A tryptophan anchors the site on this target, and the binder gathers small and greasy side chains around it. The target is a toxin from Sphingomonas, and the binder is a nanobody of 113 residues. Each trial changes one or two binder residues in the current lead, and a candidate that ranks better becomes the new lead. Structures and outcomes alike are computed, not measured: the binding effects described here are plausible, but they remain predictions.

Target sequence: MKAIVRLPRAIADLDDIWYYIAQDNPDAAFRTVQRISEATARLRDHPFSGPALEETEFRTISAPPYTIYYKVTDRSVLIVRVLHSARDVRRVSFD
Starting nanobody: QVQLVESGGGLVQPGRSLRLSCAASGYTFSRYTMAWYRQAPGKQRELVASIRYDGSTYYADSVKGRFTISRDNGKNTVYLQMNSLKPEDTAVYYCNVVTLPYWGQGTQVTVSS

Structure prediction before any mutation:
């Protein structure tokens, strides 16, 4: 129904996650990327399933230990960031 | 849908070279990091090299100086130039889009005297 679009910062976040894991365990890196991809794919049909991040236009879903930050447009779900869930989001740029 | 097709493998003598190719389709190739992995029989898959969308590269220590990864965004293709091949390089080589969960079928490289 809606297209999934990964914004440049989200692609960079995913590259960093992959690189960190793959140096020791490429299969674990693949599985982690797979879990994140599966979580984001559900948003195609259920774009509002993630709770809203108060006082922002963003929503979140979980792919532990990561949180996926996104926003919904008329035609797309824009994946904005993918961050470790312990990260202090007040210090993070969303653009 | 994402498709990845590896080619260029074969049987070669130690010290020789091979160039692997990975033809990609079904996504915006130029926006994604591509990687080569390998898996020898009975071993875990290991990262060999990667090349980011901005052209920056990574190499495993075991292949530095011998292997070169490159990409051609016009042909949606990533390459692995493998020089000075050793028997330890014998494996099935896979390409991968690192941030999307898709593997190719792999291409066999066998280095033997």
């Amino acid at each position: 129904m809606k297209a999934i679009v990964r914004l440049p910062r989200a692609i960079a976040d995913l590259d960093d996650i992959w690189y960190y894991i793959a140096q020791d365990n490429p299969d674990a890196a693949f599985r982690t990327v797979q879990r994140i991809s599966e979580a984001t794919a559900r948003l195609r049909d259920h774009p509002f399933s993630g709770p809203a991040l108060e006082e922002t236009e963003f929503r979140t879903i979980s792919a532990p230990p990561y949180t996926i930050y996104y926003k919904v447009t008329d035609r797309s779900v824009l994946i904005v960031r993918v961050l470790h869930s312990a990260r202090d989001v007040r210090r993070v740029s969303f653009d | 849908q994402v498709q990845l097709v590896e080619s260029g493998g074969g049987l070669v003598q130690p010290g020789r070279s091979l160039r692997l190719s990975c033809a990609a389709s079904g996504y915006t190739f130029s926006r994604y990091t591509m990687a080569w992995y390998r898996q020898a029989p009975g071993k875990q898959r290991e990262l060999v090299a990667s090349i980011r969308y901005d052209g920056s590269t990574y190499y495993a220590d075991s292949v530095k100086g011998r292997f070169t990864i490159s990409r051609d965004n016009g042909k949606n293709t990533v390459y692995l130039q493998m020089n000075s091949l050793k028997p330890e390089d014998t494996a099935v080589y896979y390409c991968n889009v690192v941030t999307l969960p898709y593997w190719g079928q792999g291409t066999q490289v066998t280095v033997s005297s």

Numbering runs sequentially along each chain. The tryptophan is the target's Trp18, on a helical surface with Ile11, Leu14, Asp15 and Tyr19; Pro26 and Phe30 lie further along the site. In the starting model, the binder's Ala35, Tyr37, Leu47, Ser50 and Val98 all touch Trp18. Thr33 hydrogen-bonds to Asp15, the acidic spot in this mostly greasy patch.

Problem: Can longer polar side chains serve the binder at both CDR1 and CDR3? The first candidate carries R31Q and T99Q. Arg31, in CDR1, rests on the target's Ile11, while Thr99, in CDR3, touches Leu14 and Asp15.

Solution: The pair is predicted to stabilize the complex, and it becomes the current lead. Gln31 stays on Ile11. Gln99 now touches Ile11 as well as Leu14 and Asp15, and its side chain hydrogen-bonds to the backbone of Ile11. Glutamine's extra length and polar end probably help at position 99, though the two mutations are not separated.

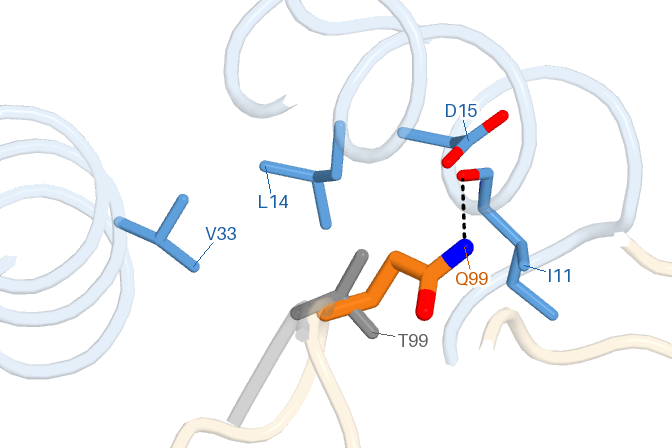
T99Q beside the target's Ile11, Leu14, Asp15 and Val33, with the old side chain in gray, the new one in orange and the target in blue. Here and below, any dashes link polar atoms that lie close in one sampled model; the description keeps to bonds found in a majority of the models.

Problem: Does a slightly larger greasy residue suit the tryptophan? This candidate makes V98L, alone. Val98 sits in CDR3 and packs against the target's Trp18.

Solution: The mutation is predicted to be very harmful, so the lead stands. Leu98 keeps Trp18 and even adds Phe30, but its neighbors pay: Ala35 loses Trp18, Pro101 loses Phe30, and Gln99 trades its bond to the Ile11 backbone for one to Asp15. The extra bulk probably disturbs a snug fit.

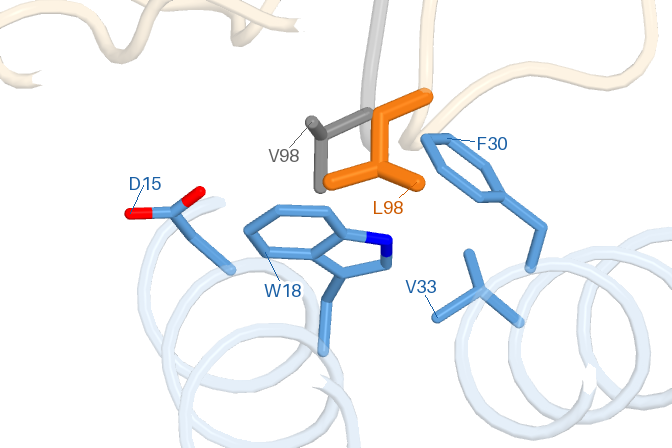
V98L near the target's Asp15, Trp18, Phe30 and Val33.

Problem: What happens when an aromatic ring in CDR1 gives way to a positive charge? The mutation is Y32R, and Tyr32 lies against the target's Ile11.

Solution: This candidate ranks far worse than the current lead, which is kept. The model finds no placement for Arg32 that can be trusted, so there are no new contacts to read. A likely reason is that a charged side chain is a poor partner for greasy Ile11.

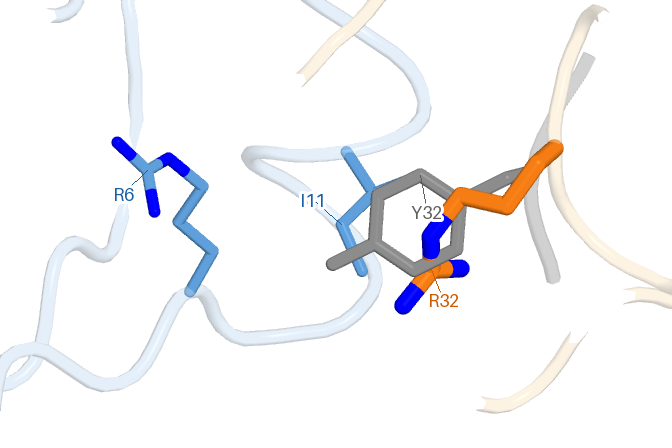
Y32R near the target's Arg6 and Ile11.

Problem: How much does the binder rely on polar and charged partners for Asp15? The candidate combines T33F in CDR1 with R52L in CDR2. Thr33 hydrogen-bonds to the target's Asp15, and Arg52 forms a salt bridge with the same residue.

Solution: Together they are predicted to destabilize the complex strongly, and the lead is unchanged. Neither new side chain settles into a reliable position. Both replacements are greasy, so Asp15 probably loses its polar and charged partners at once; which loss matters more is unknown.

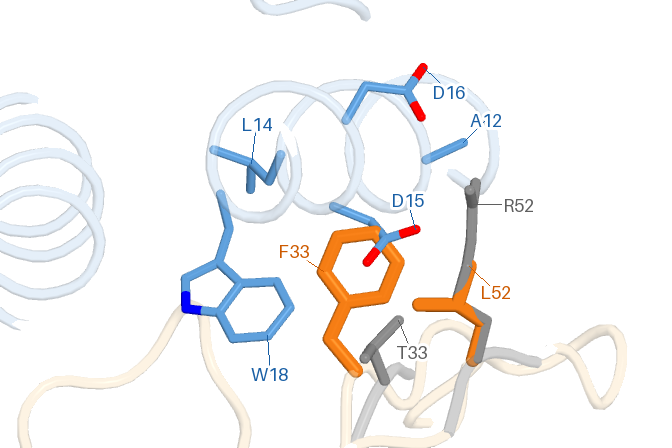
T33F and R52L, laid onto the earlier design's pose, near the target's Ala12, Leu14, Asp15, Asp16 and Trp18.

Problem: Could the tip of CDR3 use a larger ring and a positive charge? The mutations are Q99Y and L100K. Gln99 holds the Ile11 backbone and touches Ile11, Leu14 and Asp15, while Leu100 packs against the target's Arg6.

Solution: The candidate ranks far worse, and the lead stays. Tyr99 does well on paper, bonding to the backbone of both Ile11 and Asp15 and adding contact with Val33. Lys100, however, loses Arg6 and only grazes Phe30. Repulsion between two positive charges may contribute, but the pair does not reveal which mutation does the damage.

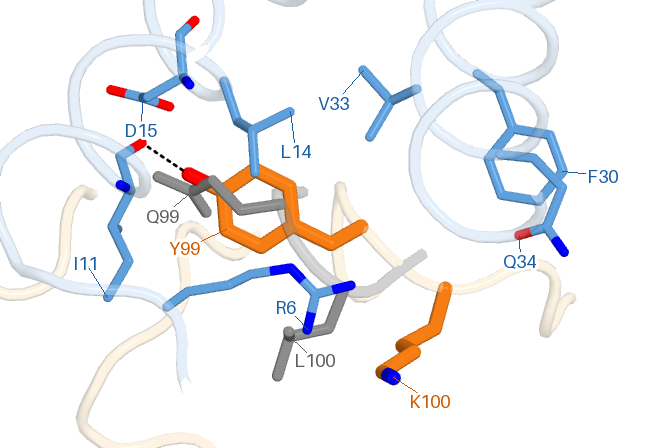
Q99Y and L100K near the target's Arg6, Ile11, Leu14, Asp15, Phe30, Val33 and Gln34.

Problem: Does position 100 care whether its greasy side chain is aromatic? Here L100F stands alone, replacing the leucine that touches the target's Arg6.

Solution: The mutation is predicted to be harmless, with no real change in rank, and the lead keeps its leucine. Phe100 touches Arg6 just as Leu100 did. The likely reading is that this spot tolerates either greasy shape.

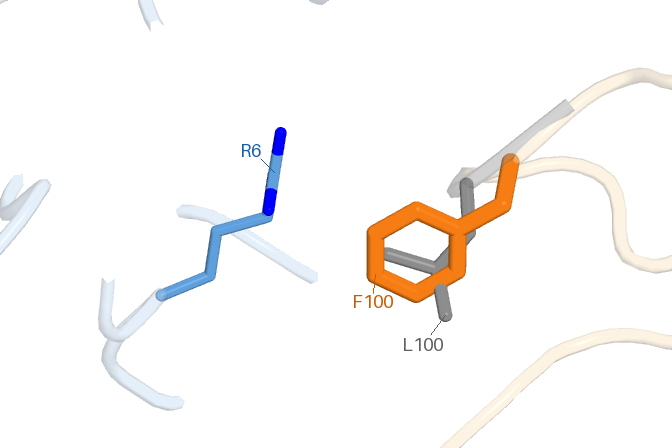
L100F beside the target's Arg6.

Problem: Can greasy bulk at Trp18 make up for a missing charge at Asp15? The candidate joins R52L to V98L. Arg52 has its salt bridge with the target's Asp15, and Val98 packs on Trp18.

Solution: It is predicted to be very harmful, and the lead remains in place. Neither leucine has a dependable position in the model. V98L already ranks far worse by itself, so the added cost of removing Arg52's charge, though likely, cannot be measured here.

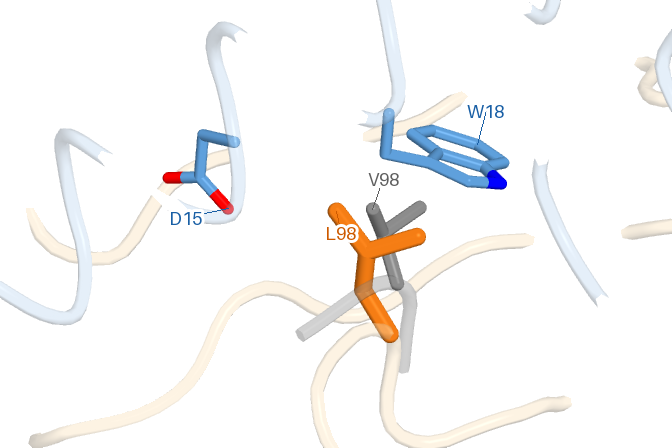
V98L, from the candidate that also carries R52L, near the target's Asp15 and Trp18.

Problem: What can an acidic side chain do at the base of CDR3? The single mutation is N96E. Asn96 makes only slight contact with the target's Phe30.

Solution: The candidate ranks far better and becomes the current lead. Glu96 now hydrogen-bonds to Trp18, so a polar side chain slightly longer than asparagine probably suits this position. Nearby, Arg45 and Tyr53 pick up Pro26 and Ile11. Leu100 gives up Arg6, but its backbone now hydrogen-bonds to Ser37.

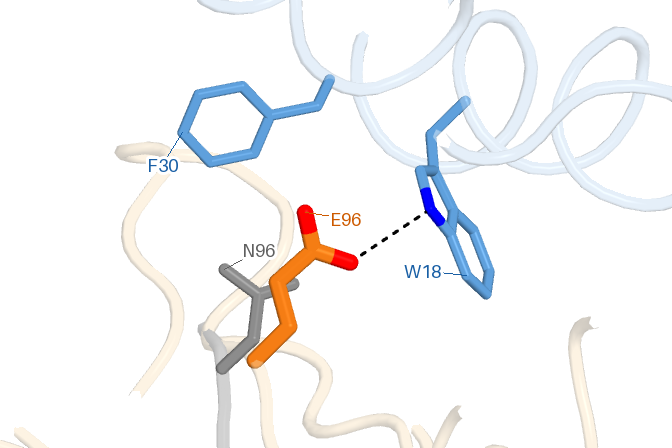
N96E near the target's Trp18 and Phe30.

Problem: Can the binder exchange one ring for another, moving it from CDR1 to CDR3? The mutations are Y32Q and V98F. Tyr32 covers the target's Ile11, and Val98 packs on Trp18.

Solution: The two are predicted to destabilize the complex by a wide margin, leaving the lead as it was. Both new residues lack a trustworthy placement. Phenylalanine is much bulkier than valine, and glutamine lacks the tyrosine's ring, so either change could plausibly be to blame.

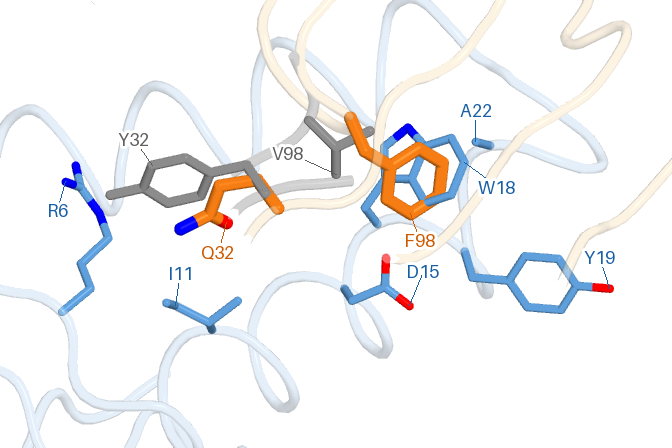
Y32Q and V98F, laid onto the earlier design's pose, near the target's Arg6, Ile11, Asp15, Trp18, Tyr19 and Ala22.

Problem: Is the ring of Tyr32 enough without its hydroxyl? The candidate tests Y32F together with L100T. Tyr32 touches the target's Ile11, and the backbone of Leu100 hydrogen-bonds to Ser37.

Solution: It ranks far worse, and the lead holds. Phe32 still touches Ile11, and Gln31 now does too. Thr100 contacts Arg6 but loses the backbone bond to Ser37, while Arg45 leaves Pro26. The lost bond may matter, yet these contacts do not fully explain so large a drop.

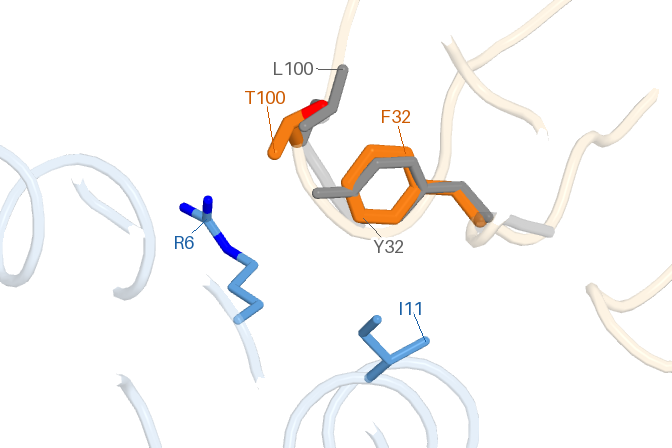
Y32F and L100T near the target's Arg6 and Ile11.

Problem: How precisely must two small or greasy residues be shaped? This candidate has A35T and L100I. Ala35, in CDR1, packs on the target's Trp18; Leu100 bonds to Ser37 through its backbone.

Solution: The pair is predicted to be harmful, though not drastically, and is not carried forward. Thr35 still touches Trp18, and Ile100 keeps the backbone bond. Around them, Ser50 loses Trp18, Arg45 loses Pro26, and Arg52 shifts from Asp15 to Tyr19. Threonine's added size may cause some of this crowding, but the cause is not isolated.

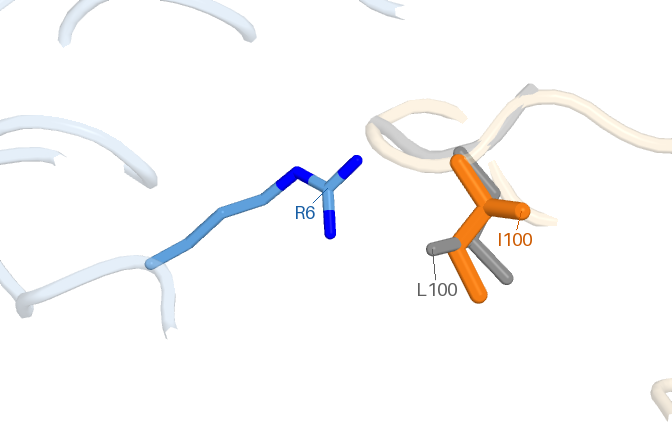
L100I, from the candidate that also carries A35T, beside the target's Arg6.

Problem: What if two bulky contacts are trimmed, one in CDR1 and one in CDR3? The mutations are Y32A and P101T. Tyr32 rests on the target's Ile11, and Pro101 packs against Phe30, Val33 and Gln34.

Solution: This candidate ranks far worse, and the lead is retained. Neither Ala32 nor Thr101 can be placed with confidence. Alanine is probably too small to cover Ile11, and threonine is more polar than proline beside Phe30 and Val33, but their shares remain tangled.

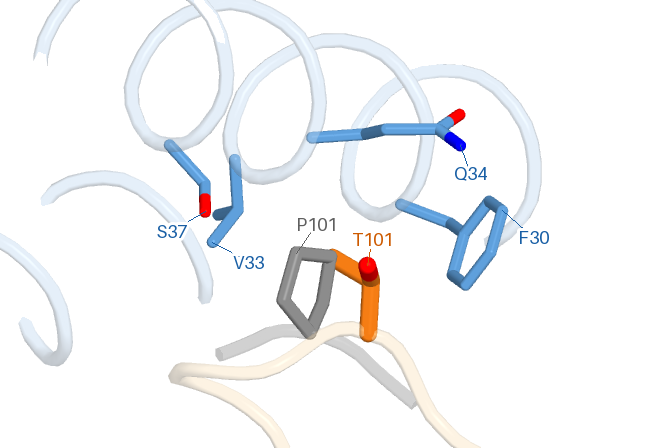
P101T, from the candidate that also carries Y32A, near the target's Phe30, Val33, Gln34 and Ser37.

Problem: Can a new arginine in CDR2 go with a shorter residue in CDR3? The candidate pairs Y58R with Q99T. Tyr58 packs on the target's Tyr19, and Gln99 bonds to the backbone of Ile11.

Solution: The combination ranks worse, so the lead does not change. Arg58 still touches Tyr19. Thr99 touches Leu14 and Asp15, and its own backbone bonds to Arg6, but the glutamine's bond to Ile11 is gone. Arg52 also loses its salt bridge with Asp15, and Tyr32 loses Ile11. Threonine is probably too short to do glutamine's job, although Y58R may share the cost.

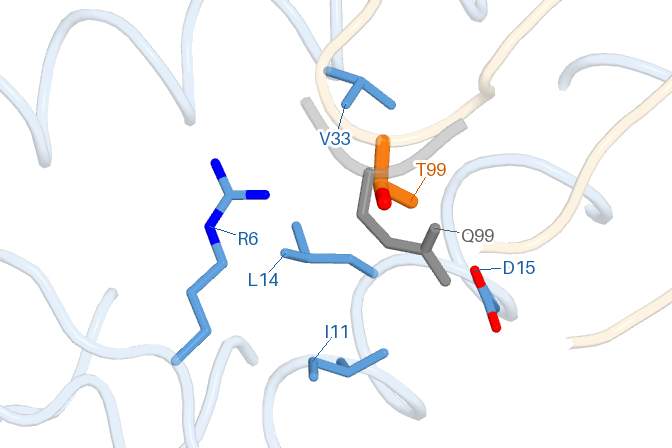
Q99T, from the candidate that also carries Y58R, near the target's Arg6, Ile11, Leu14, Asp15 and Val33.

Problem: How small can the tip of CDR3 become? Here Q99T comes with L100A. Gln99 reaches the Ile11 backbone, and the backbone of Leu100 bonds to the target's Ser37.

Solution: The candidate is predicted to be strongly destabilizing, and the lead is kept. Thr99 touches only Leu14 and Asp15, while Ala100 just brushes Arg6 and Ser37. Both hydrogen bonds disappear, and Arg52 and Tyr53 lose Asp15 and Ile11. The smaller side chains likely leave the tip underfilled, with the blame shared between them.

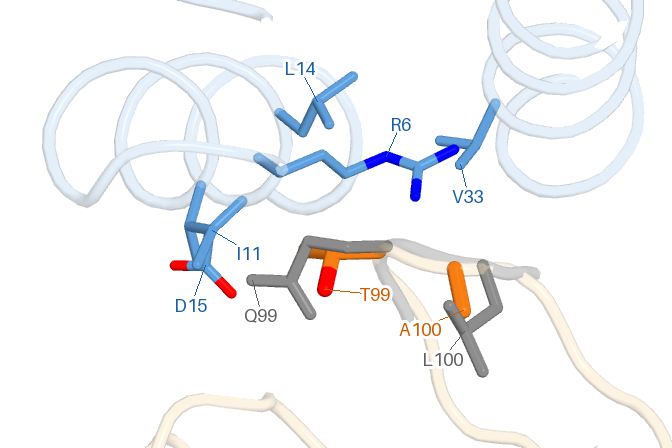
Q99T and L100A near the target's Arg6, Ile11, Leu14, Asp15 and Val33.

Problem: Does the sign of the charge at position 52 matter? The mutations, both in CDR2, are S50T and R52E. Ser50 packs on the target's Trp18, and Arg52 forms a salt bridge with Asp15.

Solution: The candidate ranks far worse than the lead, which stands. The model offers no reliable position for either new residue. Glutamate would put a negative charge near the negative Asp15, a likely source of repulsion, while the effect of S50T remains unknown.

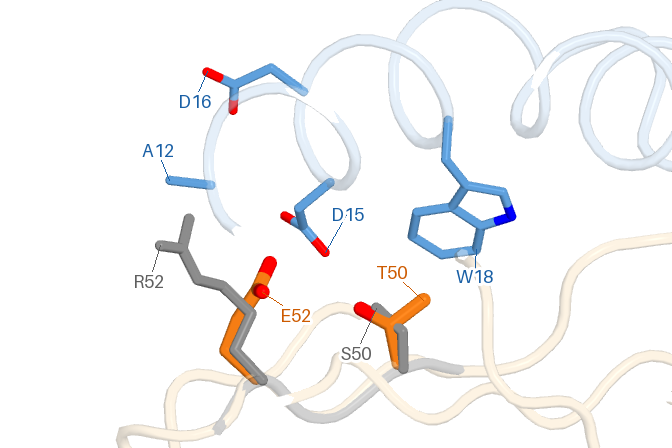
S50T and R52E, laid onto the earlier design's pose, near the target's Ala12, Asp15, Asp16 and Trp18.

Problem: Can CDR2 trade two aromatic rings for one small greasy residue and one charge? The candidate carries Y53V and Y58R. Tyr53 touches the target's Ile11, and Tyr58 packs on Tyr19.

Solution: The pair is predicted to be helpful, and it becomes the current lead. Val53 merely skims Ile11, but Arg58 forms a salt bridge with Asp15 while staying on Tyr19, which Leu47 now touches too. Opposite charges probably account for part of the gain, though Y53V is not tested alone.

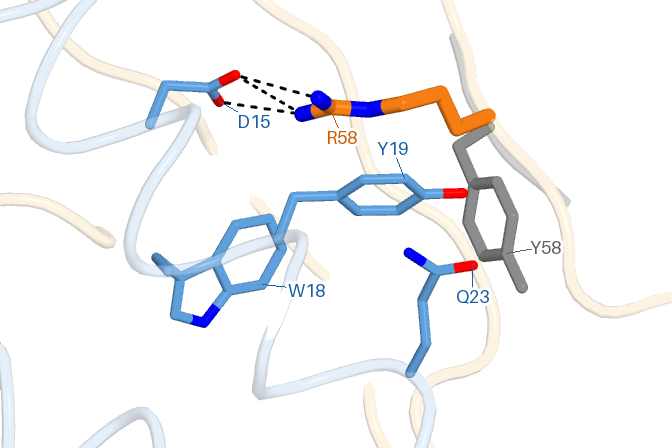
Y58R, from the candidate that also carries Y53V, near the target's Asp15, Trp18, Tyr19 and Gln23.

Problem: Is there room for still more positive charge around Asp15? The mutations are Q31M and T33R, both in CDR1. Gln31 has only a light contact with the target's Ile11, and Thr33 hydrogen-bonds to Asp15.

Solution: The candidate ranks far worse and is not adopted. Met31 packs on Ile11, and Arg33 makes a salt bridge with Asp15 while touching Trp18. But Arg58 loses its own salt bridge to Asp15, and Leu47 and Arg45 lose Tyr19 and Pro26. Two arginines probably compete for one acid, though Q31M may also contribute.

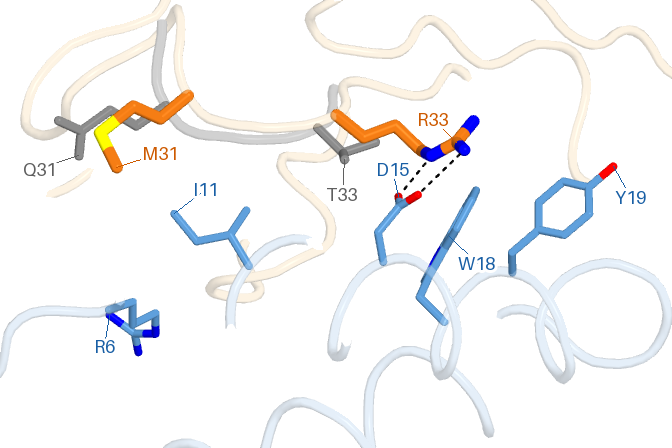
Q31M and T33R near the target's Arg6, Ile11, Asp15, Trp18 and Tyr19.

The best design overall is therefore the lead that carries R31Q, Y53V, Y58R, N96E and T99Q, and it is predicted to bind far better than the starting nanobody.

Final nanobody: QVQLVESGGGLVQPGRSLRLSCAASGYTFSQYTMAWYRQAPGKQRELVASIRVDGSTRYADSVKGRFTISRDNGKNTVYLQMNSLKPEDTAVYYCEVVQLPYWGQGTQVTVSS

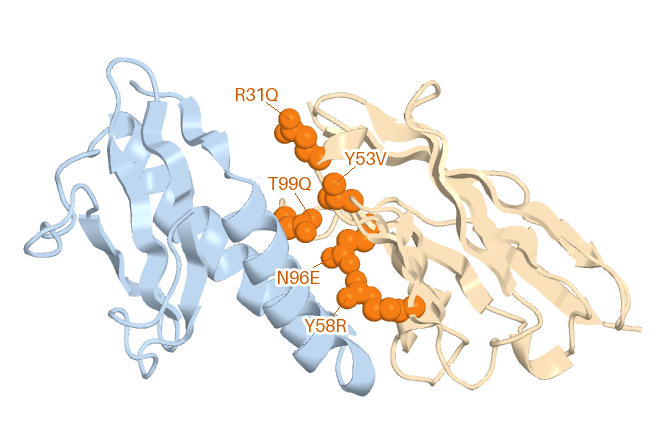
The whole final complex, with the target in pale blue, the binder in pale orange and the side chains that differ from the start as orange spheres.

What does this target want from a binder? At Trp18, the predictions favor a close fit over bulk. Val98 is the clearest case: leucine alone is very costly, and the one candidate with phenylalanine there also fails. Ala35 and Ser50 touch the same tryptophan, and the candidates that enlarge them to threonine rank worse, though always with a second mutation. Glu96 adds a hydrogen bond to Trp18 and is the best-supported single improvement.

Asp15 favors a polar neighbor at position 33 and positive charge from CDR2. Every candidate that replaces Arg52 with leucine or glutamate ranks far worse, always in company. Arg58 appears in one better candidate and one worse one, so its value seems to depend on its partners. An arginine at position 33 forms a salt bridge, yet its candidate still falls far behind: a new contact is no gain if it upsets others.

At Ile11, keep Tyr32. Arginine there is very harmful alone, and glutamine, phenylalanine and alanine all appear in candidates that rank far worse. Gln99 is favored for its reach to the Ile11 backbone; candidates with threonine or tyrosine in its place lose ground, again with partners. At position 100, leucine and phenylalanine look interchangeable, while lysine, threonine, isoleucine and alanine appear only in losing pairs. Pro101 is best left against Phe30, Val33 and Gln34, though its only replacement was tested alongside Y32A.

In short, the predictions favor a compact greasy pocket for Trp18, a ring over Ile11, well-placed positive charge near Asp15, and a polar reach from CDR3. They warn against extra bulk at Trp18, negative charge facing Asp15, and judging a mutation by its new contacts alone.